The target is a bacterial acyl carrier protein, a small helical protein that ferries acyl chains between biosynthetic enzymes. The site in question spans a helical stretch and neighbouring loops, with a mix of hydrophobic, polar and charged side chains.

Target sequence: MTTLSRDQVREMMGEVLAAQGKELPANDDAQLSEIGFRSLDFSELALRVEDELDTELNFDAPGLRSIETVGDVLTFIDQLQQAS

The binder is a nanobody, numbered sequentially along its chain, which starts as: QVQLVESGGGLVQAGGSLRLSCAASGYTSSVDDYGWYRQAPGKERELVAGIRVSDGTTYYADSVKGRFTISRDNAKNTVYLQMNSLKPEDTAVYYCAAIFPIPSFRRYWGQGTQVTVSS

Co-folded model of the target and the binder:
């Protein structure tokens, strides 16, 4: 598998949240702070993506400065996949 | 940067207990969460337990709830995993992780400590 689509990553994000009793809104503009998506949740999402790709992502890649919404997370993961 | 050193692993009989320690040093003031992960041979690394630095909120994987307890000693900057009622399925290398807040999202890993549970 060479890359995961935005929808595949969104599904994984929903699974991470559901495991903690949290819900992923359909609207990508939803604020991460309001849904309770935190650094530990992001670490879990990253591990699931890395497992599916069978590779490690370089989270020190330049370019991303602000991650506030669901859409920002999805865009960041997409950028990491393209950079690897 | 953060350095993490795990200790406390070893060989134990099923039903036994172990306590893992993770000593954190370096630039730890900005760490958001600490986590214990494990990776069994031929399997993917999985989150076992997590603890939030700011308020002590904990998380546990379903497979370890009621058996494992994560805690943190703020004065020693050390994270612990108390593992009770161990099963052969718990056999894995256990890694401590320090996780920085979004957007930097850096993870620092220890080198791991082997836990082997024999029947």

Every structure and outcome here is computed, and none comes from a binding measurement. Each candidate is compared with the template, the best design so far. The starting template has no reliable pose, so its residues have no assignable contacts.

Does predicted binding get worse or better with Pro101 to Ile and Arg107 to Lys, both in the binder's CDR3 loop?

Prediction: Worse, most likely. No dependable pose emerges. Lysine keeps the positive charge, but the pair also removes a proline that may shape the loop.

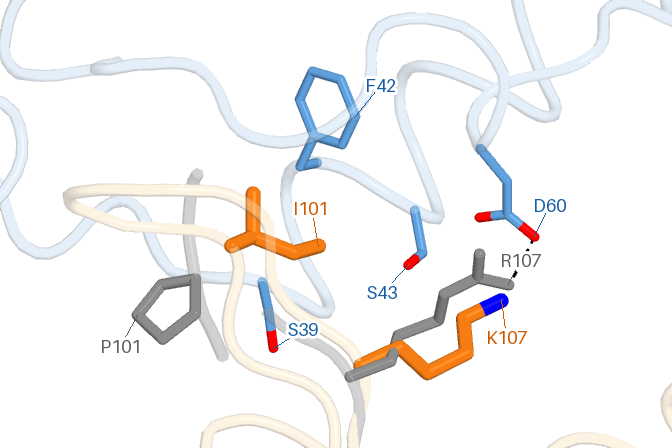
Pro101 to Ile and Arg107 to Lys near target Ser39, Phe42, Ser43 and Asp60, with the old binder laid onto the new pose (old side chains gray, new orange, target blue). These views use one predicted model apiece and draw its polar contacts as dashes; the text counts only contacts that most of the models share.

Is Ile102 to Val, also in CDR3, a gain or a loss?

Prediction: Seemingly a wash. Valine grazes target Leu32 and Ile67, and probably preserves enough of isoleucine's branched, hydrophobic character.

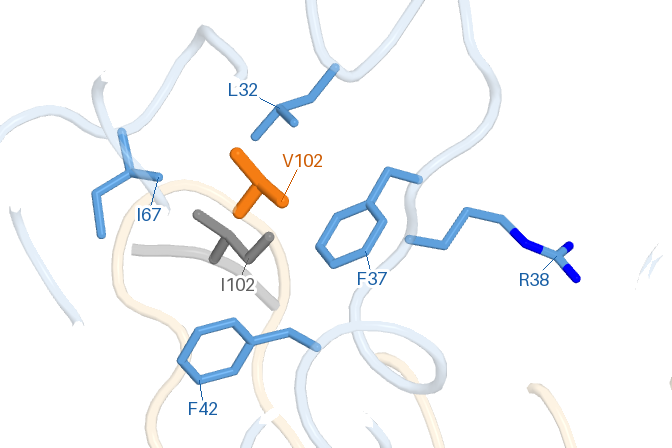
Ile102 to Val beside target Leu32, Phe37, Phe42 and Ile67.

Do Phe105 to Val and Arg107 to Asp, in CDR3, weaken or strengthen the modelled grip?

Prediction: They weaken it. The pose remains uncertain, and either the lost ring or the reversed charge could be responsible.

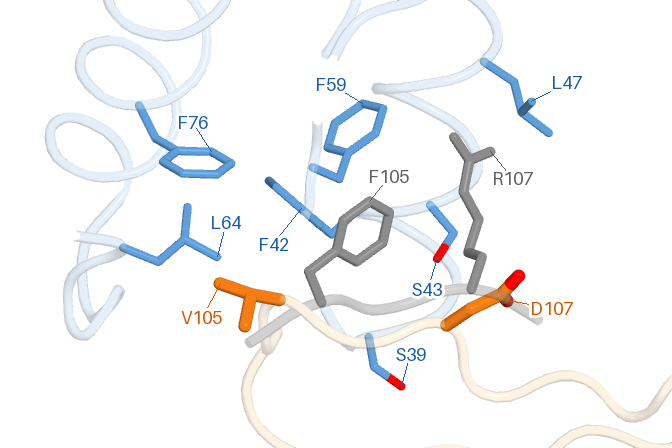
Phe105 to Val and Arg107 to Asp near target Phe42, Ser43 and Phe59.

Is binding worse or better with Asp32 to Arg in the binder's CDR1 and Arg52 to Lys in its CDR2?

Prediction: Probably worse. Added positive charge may be unwelcome here, though without a settled pose that is a guess.

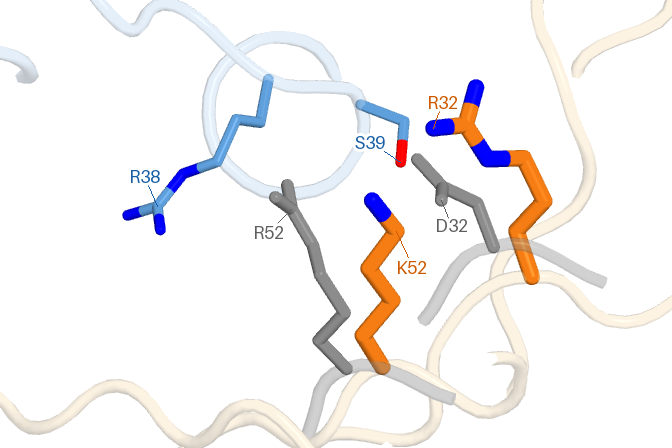
Asp32 to Arg and Arg52 to Lys near target Arg38 and Ser39.

Would you call Phe105 to Leu with Arg106 to Gly, in CDR3, a gain or a loss?

Prediction: Apparently neither. With both designs poorly placed, the tie says little about what these positions need.

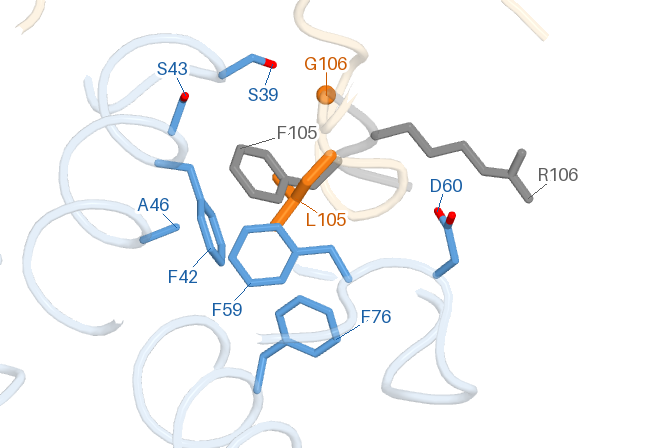
Phe105 to Leu and Arg106 to Gly near target Phe42, Phe59 and Asp60.

Does the grip loosen or tighten with the binder's Asp32 to Gln and Phe105 to Ser?

Prediction: It loosens. Serine gives up a large hydrophobic surface, a plausible cost, but no trustworthy contacts support that explanation.

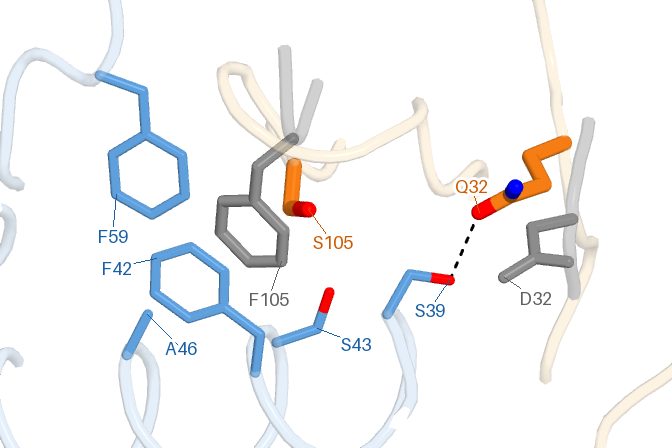
Asp32 to Gln and Phe105 to Ser near target Ser39, Phe42 and Phe59.

Does binding get worse or better when Asp33 to Gln, in CDR1, accompanies Ile102 to Val?

Prediction: Worse, most likely, and the placement stays unresolved. Valine alone makes little difference, so suspicion falls on glutamine or the combination.

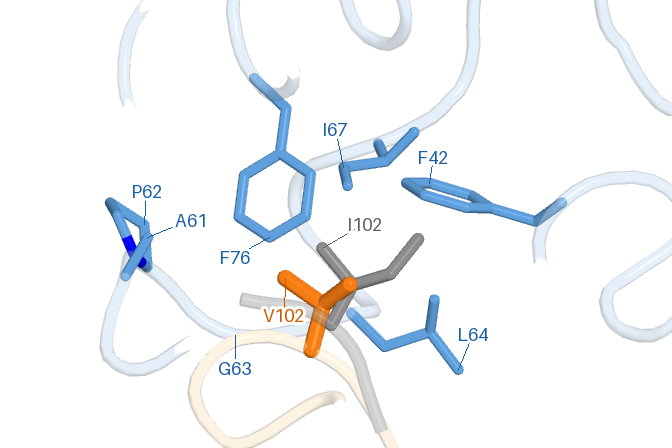
Ile102 to Val near target Phe42, Leu64 and Ile67, with the old binder laid onto the new pose.

Is Arg52 to Glu, in CDR2, a gain or a loss?

Prediction: Seemingly a gain. A credible pose appears, with Glu52 lying against target Arg38 in a salt bridge. Arginine or lysine here would presumably repel that residue, whereas glutamate attracts it. This candidate becomes the template.

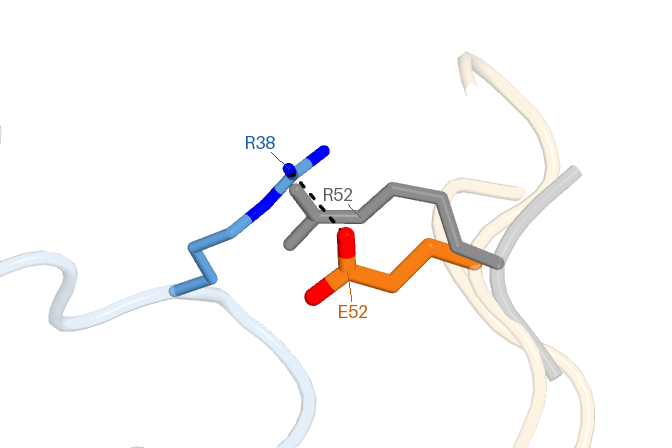
Arg52 to Glu beside target Arg38.

The binder's Ile99 rests on target Ser39, Leu40 and Ser43, and its Phe105 on Phe42, Ser43 and Phe59. Do Ile99 to Thr and Phe105 to Met weaken or strengthen the grip?

Prediction: They weaken it greatly, and the pose becomes unreliable. Polar threonine and flexible methionine probably cover this patch less well, although their effects cannot be separated.

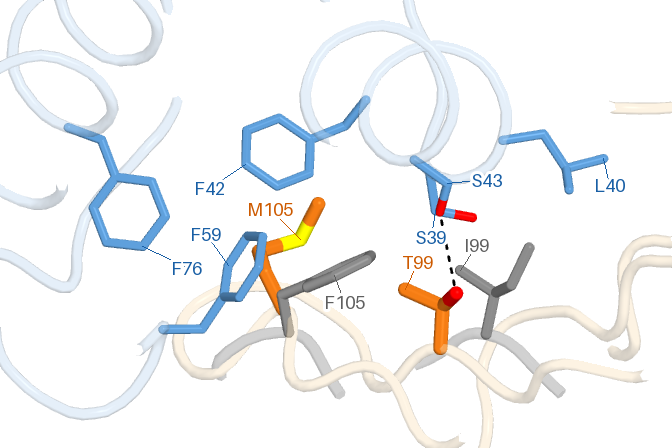
Ile99 to Thr and Phe105 to Met near target Ser39, Leu40, Phe42 and Phe59.

The binder's Asp32 contacts and hydrogen-bonds to target Ser39. Its Arg107 hydrogen-bonds to the side chain and backbone of target Ser43 and pairs with Glu50. Is binding worse or better with Asp32 to Ser and Arg107 to Leu?

Prediction: Much worse, most likely, with no secure pose. Leucine's side chain can make none of arginine's polar bonds, a likely cost, though Ser32 may contribute.

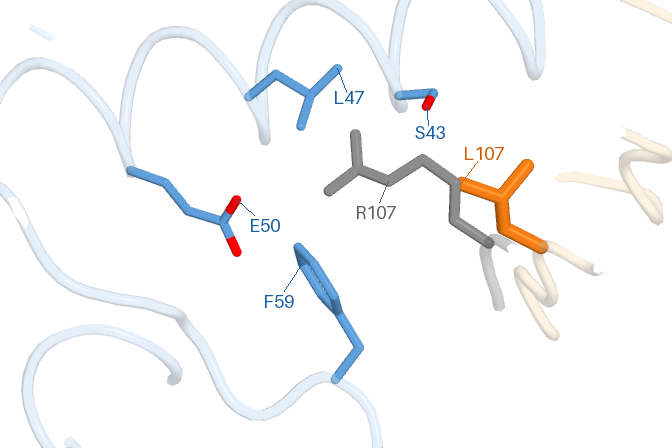
Arg107 to Leu near target Ser43, Leu47, Glu50 and Phe59.

Gly50, in the binder's CDR2, just brushes target Leu40. Is Gly50 to Leu a gain or a loss?

Prediction: Seemingly a loss. The model no longer places the binder with confidence, perhaps because there is no room for a bulky side chain.

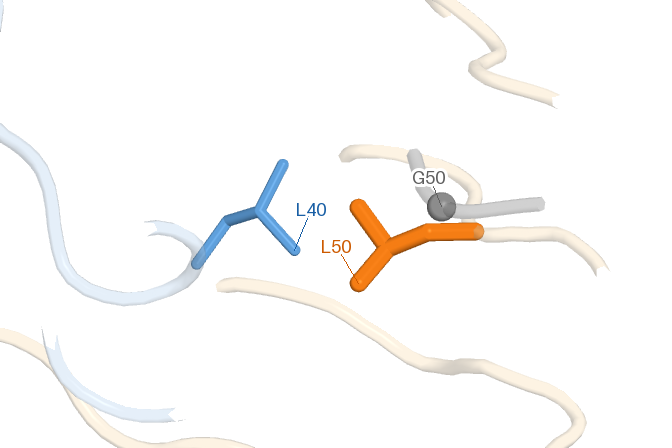
Gly50 to Leu beside target Leu40.

The binder's Pro101 grazes target Ser39, while its Arg107 holds Ser43 and Glu50. What do Pro101 to Thr and Arg107 to Val do to the grip?

Prediction: They weaken it, leaving the pose in doubt. Valine cannot form the salt bridge, and losing proline may also relax the loop.

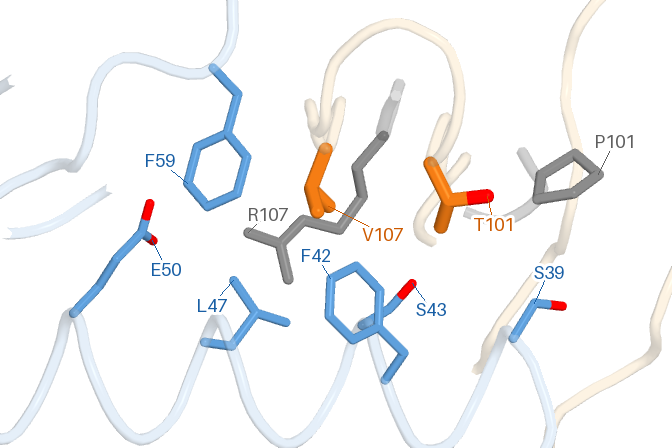
Pro101 to Thr and Arg107 to Val near target Ser39, Ser43 and Glu50.

The binder's Asp33 lies against target Leu40 and hydrogen-bonds to its backbone, while Ser104 in CDR3 has no lasting partner. Is binding worse or better with Asp33 to Leu and Ser104 to Asp?

Prediction: Better, most likely. Leu33 gives up the hydrogen bond but offers target Leu40 a hydrophobic neighbour, and Asp104 forms a salt bridge with target Arg65. Either match could explain the gain. Binder Tyr59, Ile102 and Pro103 pick up contacts with target Leu40, Leu32 and Ser66 respectively, while some packing disappears, including that of Glu52 on target Arg38. Both substitutions join the template.

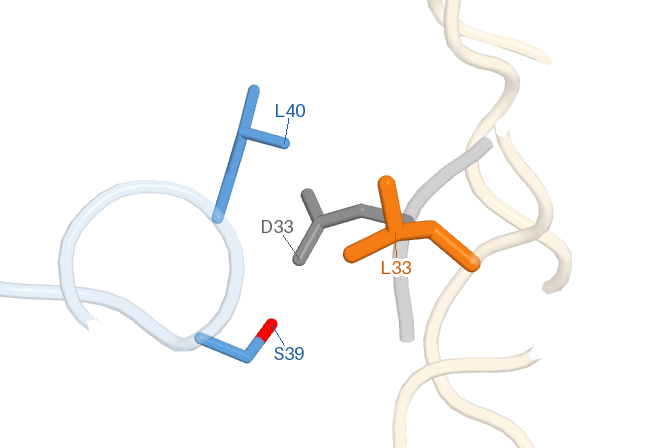
Asp33 to Leu beside target Ser39 and Leu40.

In CDR3, Phe100 and Pro101 touch target Ser39 only lightly. Are Phe100 to Tyr and Pro101 to Lys a gain or a loss?

Prediction: Seemingly a large loss, with no convincing pose. Such faint contacts do not explain it; these residues may instead support the loop's shape.

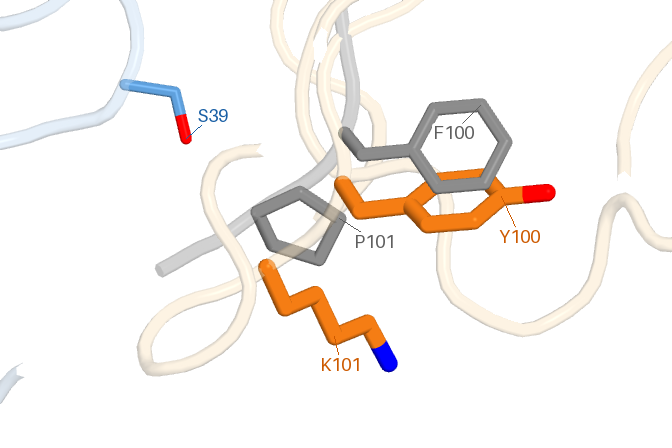
Phe100 to Tyr and Pro101 to Lys near target Ser39.

Tyr59 in CDR2 leans on target Leu40, and the binder's Pro101 still skims Ser39. Do Tyr59 to Phe and Pro101 to Asn weaken or strengthen the grip?

Prediction: They weaken it. Phe59 keeps the Leu40 contact, and Asn101 grazes target Arg38 and Ser39. Nearby packing shifts: binder Ile102 leaves target Phe42, and Phe105 trades Ser39 for Ile67. A loop rearranged without its proline is plausible, but tyrosine's lost hydroxyl could matter too.

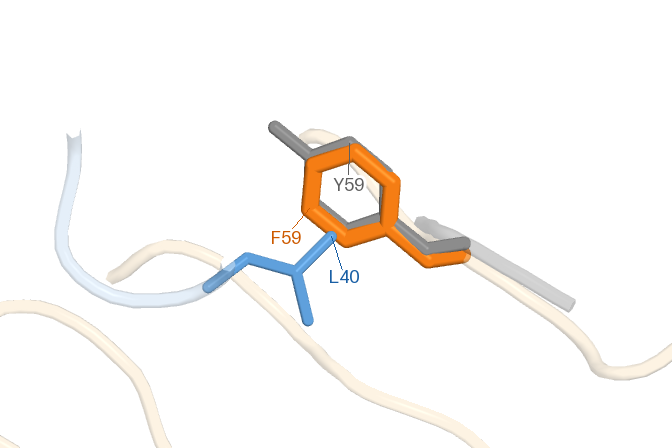
Tyr59 to Phe beside target Leu40.

The binder's Asp32 hydrogen-bonds to target Ser39. Its Pro103 sits against target Ser66 and Ile67, with a backbone hydrogen bond to the latter. Is binding worse or better with Asp32 to His and Pro103 to Thr?

Prediction: Probably better. His32 hardly meets Ser39, but Thr103 bonds backbone to backbone with both Ser66 and Ile67. The backbones of binder Phe100 and Ile102 also gain hydrogen bonds to Ser39. Threonine has the backbone NH that proline lacks, which may help, though neither substitution is tested alone. The template takes both.

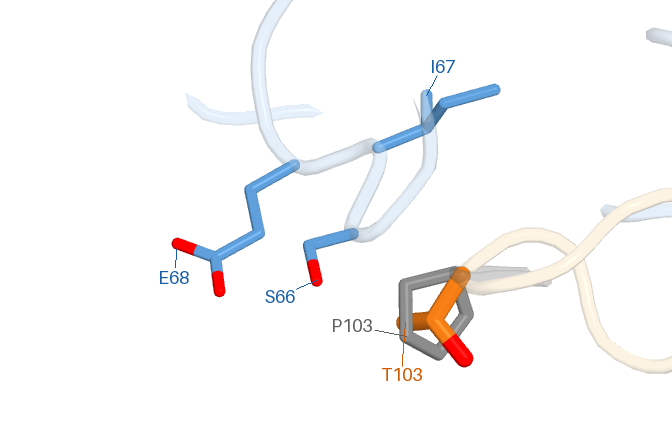
Pro103 to Thr beside target Ser66, Ile67 and Glu68.

Neither Thr28 in CDR1 nor Asp55 in CDR2 keeps steady contact with the target. Are Thr28 to Ile and Asp55 to Ser a gain or a loss?

Prediction: Seemingly a gain. The new residues have no persistent partners either, so contacts leave it unexplained. Both are carried into the template.

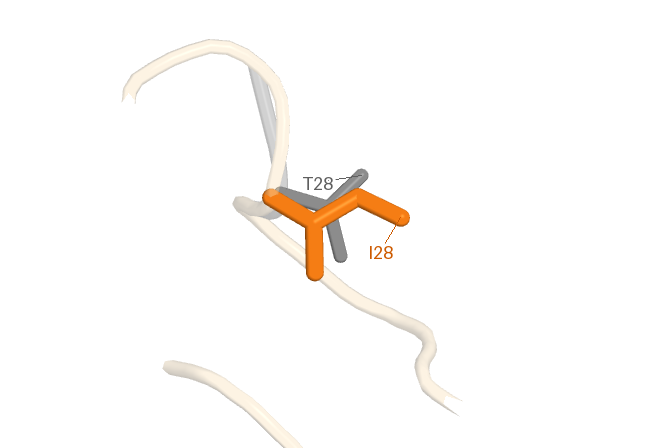
Thr28 to Ile, with no target residue close enough to be drawn.

The binder's Ile99 rests on target Ser39, and its Arg107 now lies against Phe59 as well as bonding to Ser43 and Glu50. Do Ile99 to Ser and Arg107 to Val loosen or tighten the grip?

Prediction: They loosen it sharply, and the pose is no longer credible. The likely reason is that hydrophobic bulk and a network of polar bonds go together.

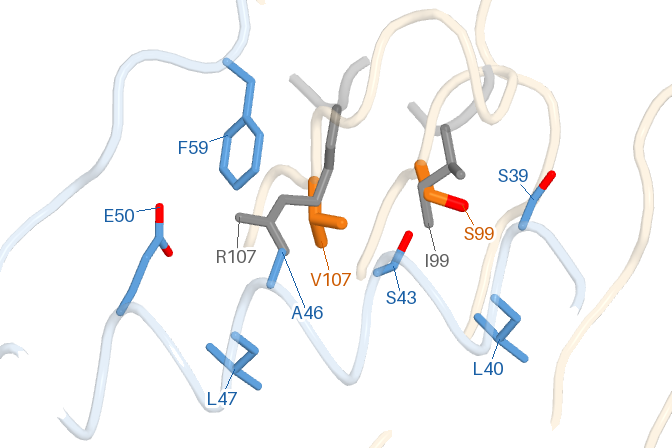
Ile99 to Ser and Arg107 to Val near target Ser39, Ser43, Glu50 and Phe59.

The binder's Tyr59 contacts target Leu40, and its Asp104 is salt-bridged to Arg65. Is binding worse or better with Tyr59 to Leu and Asp104 to Gln?

Prediction: Worse, most likely. Leu59 still reaches Leu40, but neutral Gln104 only brushes Arg65. Binder His32 gains a hydrogen bond to target Ser39, while Phe100 and Ile102 lose theirs. The broken salt bridge is a plausible cause, though the tyrosine change may share responsibility.

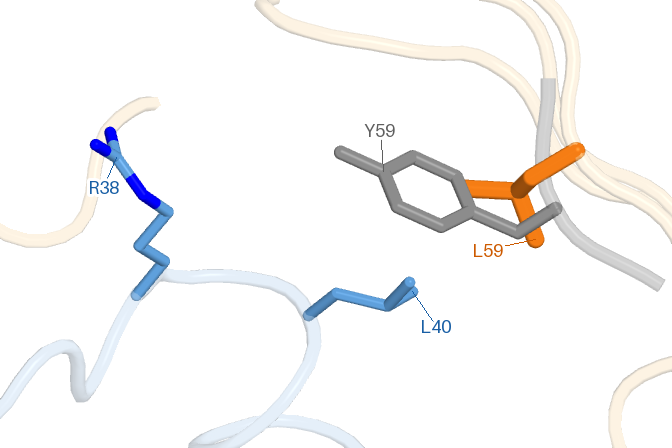
Tyr59 to Leu near target Arg38 and Leu40.

The best design overall combines Thr28 to Ile, Asp32 to His, Asp33 to Leu, Arg52 to Glu, Asp55 to Ser, Pro103 to Thr and Ser104 to Asp. It is predicted to bind far better than the start, with a confidently modelled interface.

Its sequence is: QVQLVESGGGLVQAGGSLRLSCAASGYISSVHLYGWYRQAPGKERELVAGIEVSSGTTYYADSVKGRFTISRDNAKNTVYLQMNSLKPEDTAVYYCAAIFPITDFRRYWGQGTQVTVSS

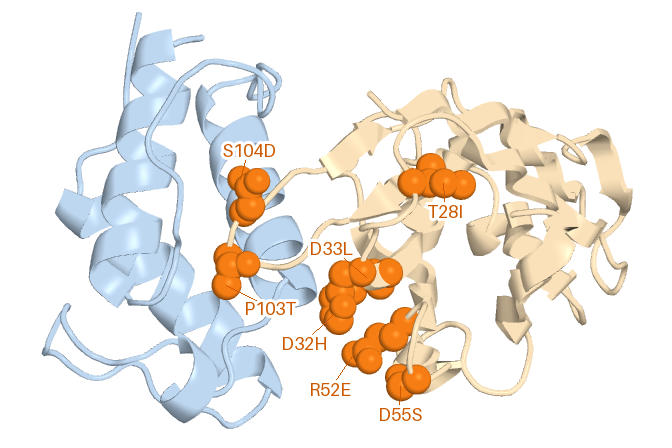
The whole final complex, with the target pale blue, the binder pale orange and side chains that differ from the start as orange spheres.

What, then, does this target want? The predictions favor hydrophobic cover from CDR3: Ile99 on target Ser39, Ile102 against Leu32, Phe37 and Phe42, and aromatic Phe105 against Phe42 and Phe59. Binder Leu33, Leu47 and Tyr59 surround target Leu40, while framework Tyr37, Arg45 and Trp109 meet the target's own Leu47.

They also favor complementary charges: binder Arg107 for target Glu50, Arg106 for Asp60 and Asp104 for Arg65. Glutamate is preferred at binder position 52, although its bridge to target Arg38 does not persist in the best design. Backbone hydrogen bonds from binder Phe100 and Ile102 to target Ser39, and from Thr103 to Ser66 and Ile67, appear to secure the loop.

In the binder, the predictions argue against bulk at Gly50, small polar residues at Ile99, and replacing Pro101 or Arg107. Only the Gly50 warning rests on a single substitution; the others come from pairs and are less certain.